Changing a nanobody against a GntR C-terminal domain protein

The target is a GntR C-terminal domain-containing protein from Micromonosporaceae.

Target sequence: MREALRLLASQHLIVTTRGVTGGSFVAHPSPQDLSDTLSTGLNLLISTATAGLCDLLEVRESLEVPAAAQAARRRTEGHIAELEAALLDPAEMDVTALLATHKAFHAALVAATGNPLFELLSRPLYQVSNEREVAATAPPGFWQQVDLDHRELLRCVKAQDAEGATKVAREHITFIRTALVPPD

Starting nanobody, numbered sequentially along the chain like the target: QVQLQESGGGLVQAGGSLRLSCAAAGRTDSLNAVGWFRQAPGKEREFVGTMSLRSGSTYYADSVKGRFIISRDNAKNTVYLQMNSLKPEDTAVYYCAASEFYSENEYFYDYWGQGTQVTVSS

Modelled complex:
């Protein structure tokens, strides 16, 4: 019994308390705990070459394109303000800052869907990718085009243009795939 | 590994002002948002407003827009909620919360203060 409870606590499924009122209770898993677990697993798949950039982009497309449409339908003024604040500067020389801004844009986009499962499932995908290696190998003009795509996506979202947001998001993923994945 | 502590609550007459403080300690360099939430007796906790720590941009629930102002002091790692033109409907426990990413959903705020009572008398 005690060993089973310790295993469950290590998986963030129960909370163990001590003292006079001590006991074990079912925990509410935090989004950070779930995100950390998913990111660790995804990083292992990538580091062992079990998954690659094409696999990541396929999953991103399956989530990001529908998320763009729903963001356009459901966004608040707060979501618009965060998306505006997360537009990147393609001339930014600090790669850490560039990548942090890029992640913030996508996090704000999925938050704007109003669907917590989009937020939960999408965030690890933007945290676990080999973005530093991608930034180092990006062709000339890559970040300029990302900036243009993000600005057009924001325009669609502000205008509540779900069909336009869908088109821009799909074209954006196609651009990334063409720019970063070698042709066969 | 982030601790938040609110201060500045109290009793105030309708039409008055209060400023709440949210001091952050610990590993704060990963945070991108500080939010304010409130819970009136018998009601669900509700969003009040948030600030992007990236840009300083702020936005507010409609019920407080134009009356409440979020600001920060980076040197003190402190975010403030200036509450003006207070109404009896603003009576609640006010919480600050922090998140790595922007969200308006309280579920995605990982770090919470203990709350501070604000009471607005008529």
């Amino acid at each position: 019994m005690r060993e089973a409870l310790r295993l469950l606590a290590s998986q963030h499924l129960i909370v163990t308390t001590r003292g006079v009122t001590g006991g074990s209770f079912v925990a509410h898993p935090s989004p950070q705990d779930l995100s950390d677990t998913l990111s660790t697993g995804l990083n292992l798949l990538i580091s062992t070459a079990t998954a690659g950039l094409c696999d990541l982009l396929e999953v991103r497309e399956s989530l990001e394109v529908p998320a763009a449409a729903q963001a356009a339908r459901r966004r608040t003024e707060g979501h618009i303000a965060e998306l505006e604040a997360a537009l990147l500067d393609p001339a930014e020389m600090d790669v850490t800052a560039l990548l942090a801004t890029h992640k913030a844009f996508h996090a704000a986009l999925v938050a704007a869907t109003g669907n917590p499962l989009f937020e939960l499932l999408s965030r690890p995908l933007y945290q676990v990718s080999n973005e530093r290696e991608v930034a180092a190998t990006a062709p000339p003009g890559f970040w300029q085009q990302v900036d243009l795509d993000h600005r057009e996506l924001l325009r669609c979202v502000k205008a509540q243009d779900a069909e336009g947001a869908t088109k821009v998001a799909r074209e954006h993923i196609t651009f990334i795939r063409t720019a970063l994945v070698p042709p066969d | 590994q982030v601790q938040l502590q609110e201060s500045g609550g109290g009793l105030v007459q309708a039409g008055g002002s209060l400023r709440l403080s949210c001091a952050a300690a610990g590993r704060t360099d990963s945070l991108n948002a500080v939010g304010w939430f409130r819970q009136a007796p018998g009601k669900e906790r509700e969003f009040v407003g948030t600030m992007s720590l990236r840009s300083g941009s702020t936005y507010y629930a409609d019920s407080v827009k134009g009356r409440f102002i979020i600001s920060r002091d980076n040197a003190k790692n402190t975010v403030y909620l200036q509450m003006n033109s207070l109404k009896p409907e603003d009576t609640a426990v006010y919480y600050c919360a922090a998140s790595e990413f922007y969200s308006e959903n309280e579920y995605f705020y990982d770090y919470w203060g203990q709350g501070t009572q604000v009471t607005v008398s008529s």

All structures and shifts in binding described here are computed predictions, and none has been confirmed by measurement.

True or false: S57N, in the nanobody's CDR2, strengthens binding to the target.

Prediction: False; binding gets weaker than in the parent sequence, meaning the best design so far, here the starting one. S57 only grazes the target's A81, while the longer asparagine rests against it. The added contact does not explain the drop, though a polar amide may be a poor partner for alanine's methyl group. S57 stays.

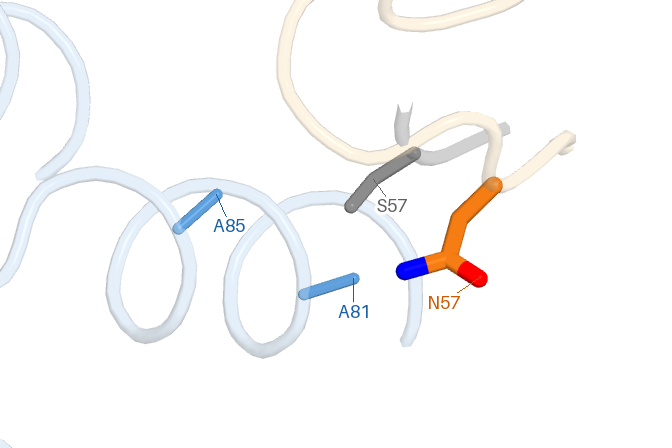
S57N near the target's A81 and A85, with the old side chain in gray, the new one in orange and target residues in blue. Throughout, dashed lines are the polar contacts of just the one model drawn; the text goes by what most predictions agree on, which may be fewer bonds.

Do F101I, Y102V and E104P, together in CDR3, leave binding intact?

Prediction: No, they impair it severely, and the mutant has no reliable modelled position on the target. In the parent sequence, F101 lies against the target's K103, A107 and R123, and Y102 against its G78, H79 and E82. The nanobody's E104 hydrogen-bonds to target T76. Trading both rings for smaller, branched side chains probably leaves gaps, and proline cannot make glutamate's side-chain hydrogen bond. No single change can be blamed, and none is kept.

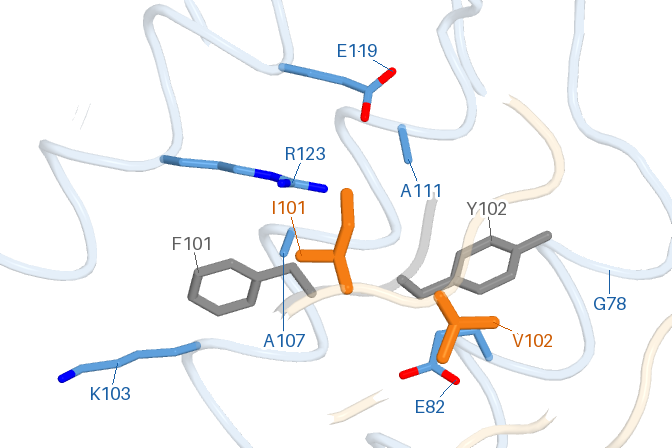
Y102V and F101I laid onto the parent's pose, with target residues including G78, E82, K103, A107 and R123.

Hey, N105D, Y107H and D110N in CDR3: good idea or bad idea for binding?

Prediction: Bad idea; binding drops sharply, and it is unclear how the mutant would sit. The nanobody's Y107 normally covers target P31 and hydrogen-bonds to the backbone of P29, which the shorter histidine may not reach. Of the other two positions, N105 brushes the target's P116 and E119, and D110 its S30, P31 and Q32. An aspartate at 105 could be repelled by E119, but the effects cannot be separated. The parent sequence stands.

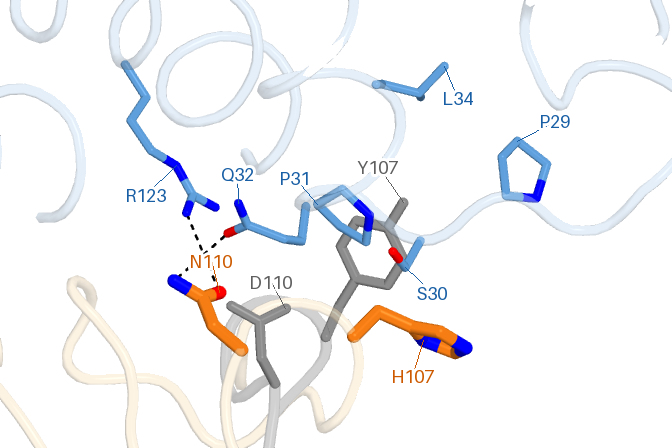
Y107H and D110N, with target residues including P29, S30, P31 and Q32.

Which direction does the affinity for the target move with S55L in CDR2 plus F101L and Y107R in CDR3?

Prediction: Steeply downward, with no dependable bound arrangement. The parent's S55 makes only slight contact with target A85, so the other two changes disturb more of the existing interface. Leucine at 101 lacks phenylalanine's flat face, and arginine at 107 puts a charge where a ring lay over the target's nonpolar P31. Any of the three might contribute, and all are dropped.

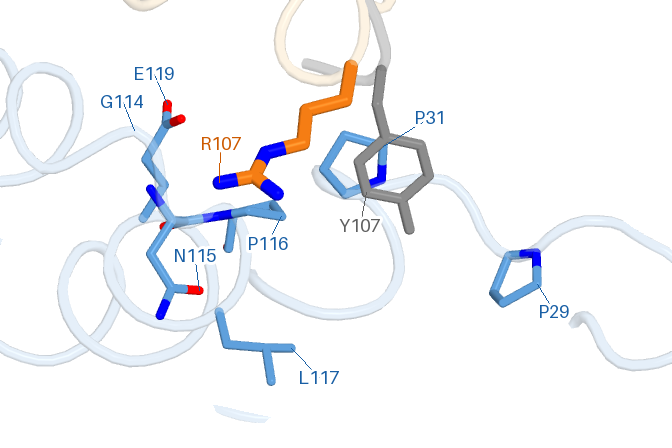
Y107R laid onto the parent's pose, with target residues including P29, P31, P116 and E119.

True or false: Y107D on its own strengthens binding to the target.

Prediction: False; binding gets much weaker, and no convincing complex emerges. This mutant isolates the tyrosine that lies on target P31 and bonds to the P29 backbone. Aspartate is short and charged, so it probably covers little of the proline and is costly to pull out of water. The result does not say whether the lost tyrosine or the new charge matters more. The change is discarded.

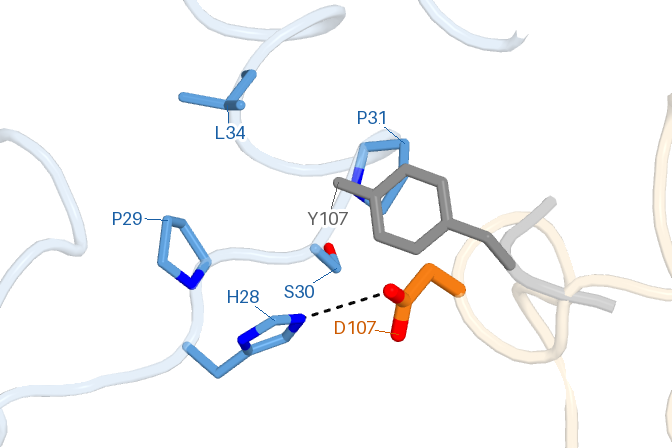
Y107D beside the target's H28, P29, S30, P31 and L34.

Do S55D and Y59V in CDR2, with F101I in CDR3, leave binding intact?

Prediction: No, they impair it heavily, leaving the nanobody's placement uncertain. Valine may be too short to replace Y59 against target G78, and aspartate at 55 adds negative charge near the helix carrying the target's E82. Isoleucine again replaces the F101 ring that meets target K103, A107 and R123. Every mutant altering F101 so far has fared poorly, but always alongside other changes. None of these is kept.

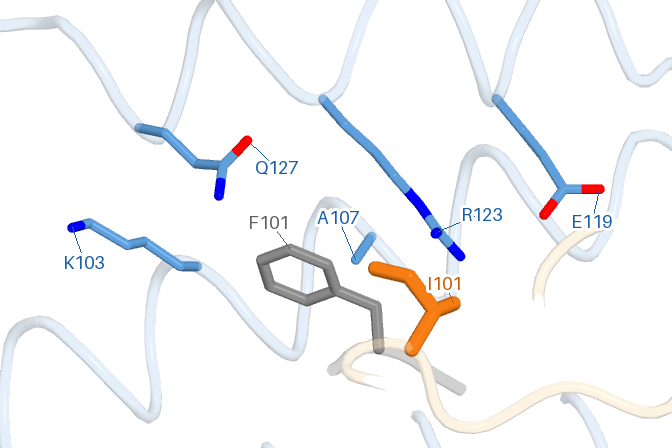
F101I laid onto the parent's pose, with the target's K103, A107, E119, R123 and Q127.

Hey, S52F in CDR2 with Y107L and D110S in CDR3: good idea or bad idea for binding?

Prediction: Good idea, affinity rises. Position 52 gives up a hydrogen bond to target E82, and its new ring lies against G78 and E82. Glycine has no side chain, so it plausibly leaves room for a flat ring on the helix. L107 loses tyrosine's bond to the target's P29 backbone and only skims S30 and P31, so that bond is not essential in this combination. S110 touches and hydrogen-bonds to target Q32, which aspartate only grazed.

The modelled nanobody also shifts. Its S55 now rests on target A81 and hydrogen-bonds to E82 through both side chain and backbone. Its F101 leaves target A107, and its Y102 leaves target G78 and H79. The credit belongs to the three changes as a set, and this mutant becomes the parent sequence.

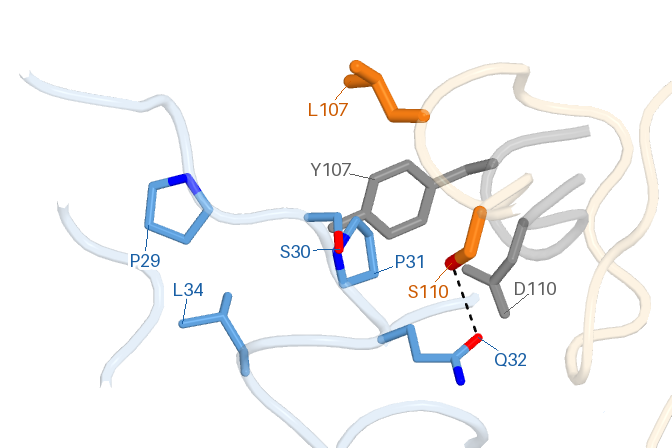
Y107L and D110S beside the target's P29, S30, P31, Q32 and L34.

Which direction does the affinity for the target move with S55F and Y59V in CDR2 plus F108G in CDR3?

Prediction: Far downward, with no trustworthy docked position. Each change removes something the new parent sequence uses. Phenylalanine cannot copy the side-chain hydrogen bond from S55 to target E82 and may crowd the helix. Valine lacks the hydroxyl of Y59, a residue now bonded to target T76 and the G78 backbone. Glycine removes the F108 ring from the target's P31 and P116. Their shares of the loss are unknown, and all are set aside.

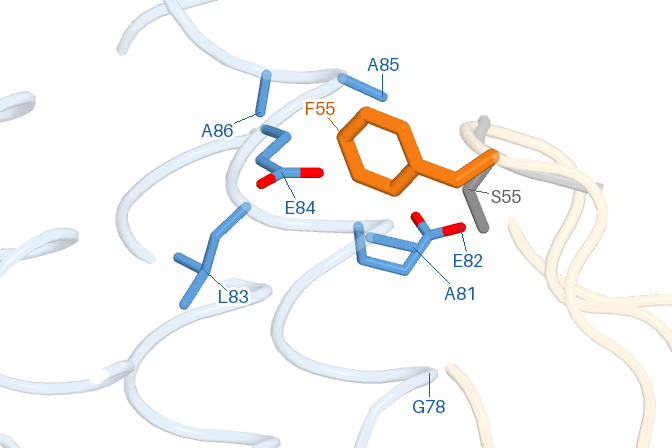
S55F laid onto the parent's pose, with target residues including A81, E82 and A85.

True or false: F52R, in CDR2, strengthens binding to the target.

Prediction: False; binding gets much weaker, and the mutant cannot be placed with confidence. A salt bridge to target E82 might seem possible, but the nanobody's S55 and Y102 already hydrogen-bond to that glutamate. The spot over target G78 and E82 seems to suit a flat ring better than a long, charged chain, and even the small serine allowed a modelled complex in the starting design. F52 stays.

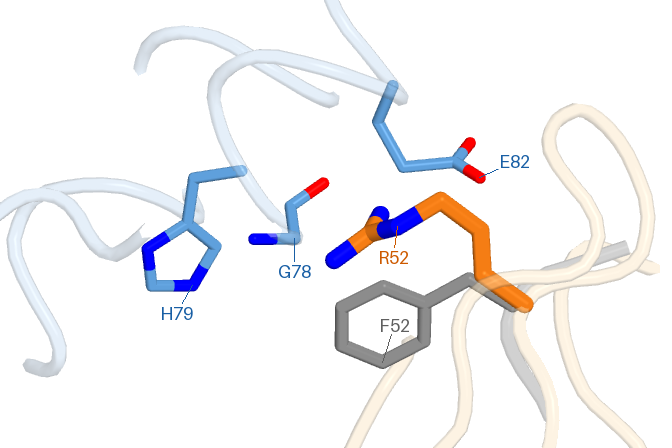
F52R laid onto the parent's pose, with the target's G78, H79 and E82.

Do S57P in CDR2 and Y102K and S103R in CDR3 leave binding intact?

Prediction: No, they impair it greatly, and no clear binding mode remains. In the parent sequence, Y102 hydrogen-bonds to target E82 and fits against the target's A107, A108, A111 and E119. The backbones of nanobody residues 102 and 103 also bond to E119. Lysine probably fills that alanine-lined space poorly, arginine may disturb the loop, and proline could distort CDR2 where S57 brushes target G78 and A81. The causes cannot be untangled, and nothing carries forward.

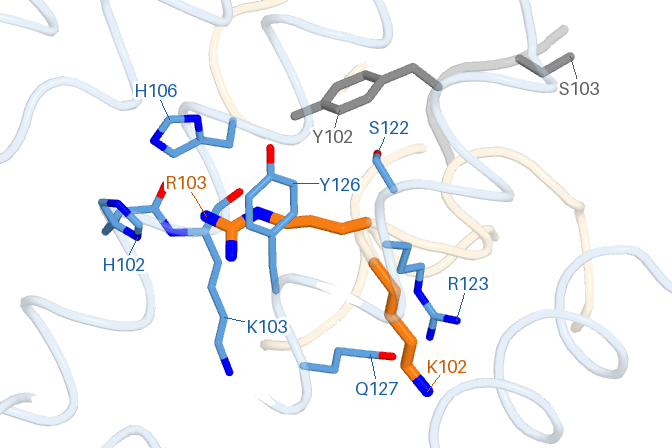
Y102K and S103R laid onto the parent's pose, with target residues including K103, H106, R123 and Y126.

Hey, F52L in CDR2 with S110T and Y111L in CDR3: good idea or bad idea for binding?

Prediction: Bad idea; binding drops a long way, and the complex is in doubt. Leucine keeps position 52 nonpolar but lacks the flat face that covers target G78 and E82. The parent's S110 and Y111 both hydrogen-bond to target Q32. Threonine keeps a hydroxyl while adding bulk, and leucine has none. Even these fairly mild changes are too much together, so the parent sequence is retained.

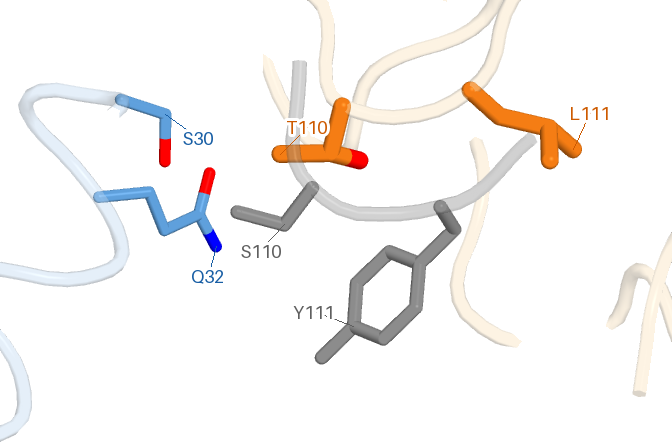
S110T and Y111L near the target's S30 and Q32.

Which direction does the affinity for the target move with S57F in CDR2?

Prediction: Upward. Serine makes only glancing contact with target G78 and A81, whereas phenylalanine settles against both and reaches E77. The nanobody's Y102 loses its packing against target E119, yet the balance is favorable. A broad nonpolar ring likely suits this glycine and alanine surface. That fits the poorer result with polar asparagine, although that was tried in an earlier parent. S57F joins the parent sequence.

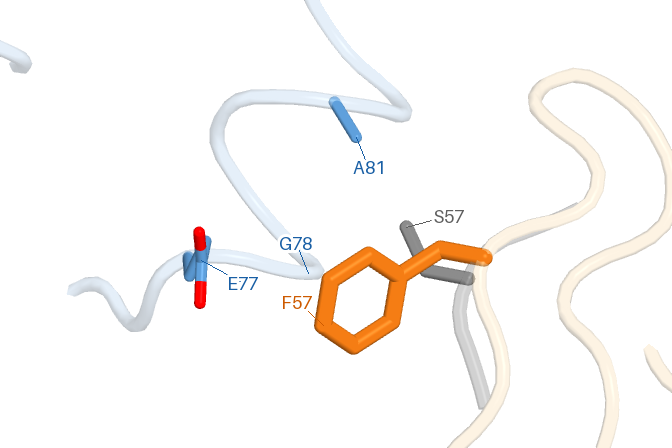
S57F with the target's E77, G78 and A81.

True or false: D29S, in CDR1, strengthens binding to the target.

Prediction: False; binding is essentially unchanged. Neither aspartate nor serine makes lasting contact with the target, which probably explains why removing the charge matters so little. Elsewhere, the nanobody's Y102 regains its packing against target E119 without a clear benefit. D29 stays.

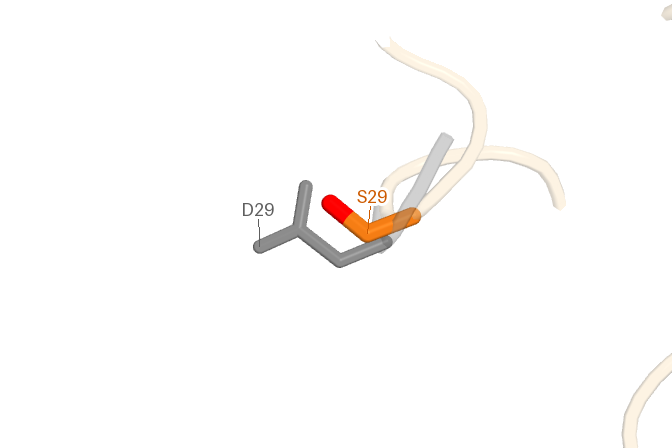
D29S, with no target residue close enough to be drawn.

Does F108E, in CDR3, leave binding intact?

Prediction: No, it impairs binding badly, and the mutant finds no reliable seat. F108 lies against the target's P31 and P116, and proline rings make good partners for an aromatic face. Glutamate removes that face and brings a charge to a nonpolar patch, the likely reason for the loss. As a lone change, it points to F108 as an anchor, and the phenylalanine is kept.

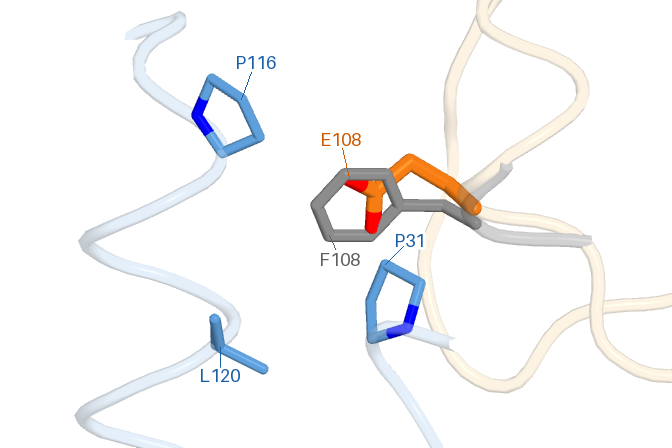
F108E laid onto the parent's pose, with the target's P31, P116 and L120.

Hey, S110G in CDR3: good idea or bad idea for binding?

Prediction: Neither, really. Binding holds steady. Glycine loses serine's hydrogen bond and close contact with target Q32, barely reaching it. That bond therefore seems to add little, perhaps because water is an equally good partner. It also cautions against crediting the earlier three-change gain to this bond. S110 remains in the parent sequence.

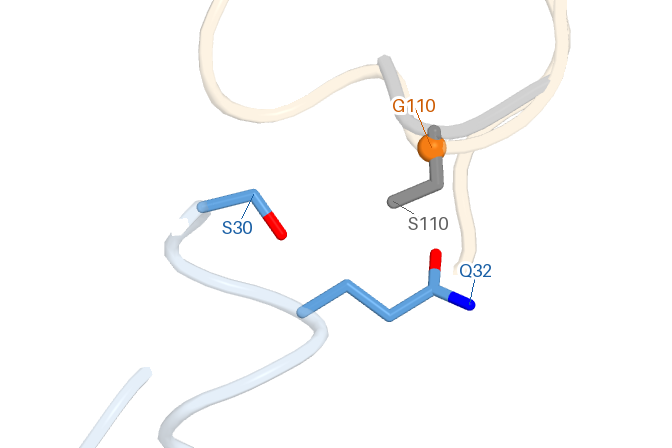
S110G near the target's S30 and Q32.

Which direction does the affinity for the target move with F101T in CDR3?

Prediction: Sharply downward, with no credible bound position. In the parent sequence, F101 nestles among the target's P31, Q32, E119, L120 and R123. Small, polar threonine probably leaves much of that space empty. This mutant isolates position 101, and it agrees with the poor results of the combinations containing isoleucine or leucine there. The change is not adopted.

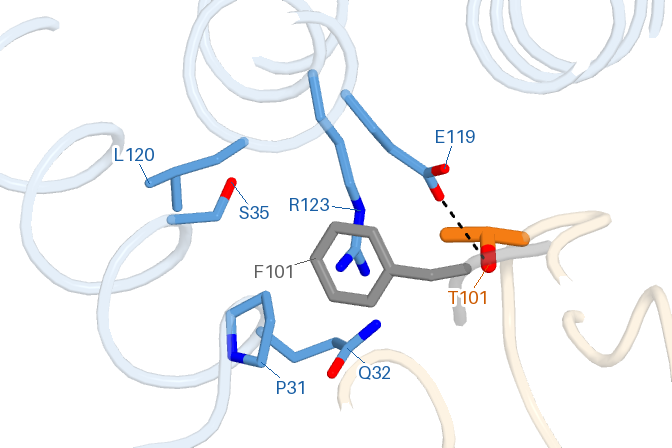
F101T with the target's P31, Q32, S35, E119, L120 and R123.

The best design overall carries S52F, S57F, Y107L and D110S. It is predicted to bind far better than the starting nanobody, with a confidently modelled interface.

Final sequence: QVQLQESGGGLVQAGGSLRLSCAAAGRTDSLNAVGWFRQAPGKEREFVGTMFLRSGFTYYADSVKGRFIISRDNAKNTVYLQMNSLKPEDTAVYYCAASEFYSENELFYSYWGQGTQVTVSS

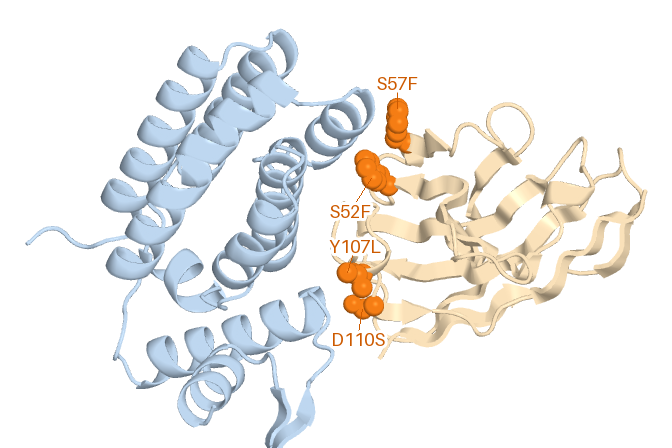
The whole final complex, with the target in pale blue, the nanobody in pale orange and the side chains that differ from the start as orange spheres.

So what does this target want from a binder? The predictions favor aromatic rings in two areas. In CDR2, F52 and F57 cover the target helix around E77, G78, A81 and E82. In CDR3, F101 fills the space by target P31, L120 and R123, while F108 spans P31 and P116. Single changes support each of these phenylalanines.

The modelled contacts also favor keeping the nanobody's Y102 against target A107, A108 and A111, and the hydrogen bonds from S55 and Y102 to target E82. The same goes for the backbone bonds from 102 and 103 to target E119, and for the nanobody's E100, which forms a salt bridge with target R123 despite lying near the like-charged D36. None of these was tested alone.

There is more freedom at nanobody position 29, at 110, where serine or glycine serves, and at 107, where leucine is accepted alongside S52F and D110S. The predictions argue against arginine at 52, asparagine at 57, a negative charge at 107 or 108, and shrinking the ring at 101.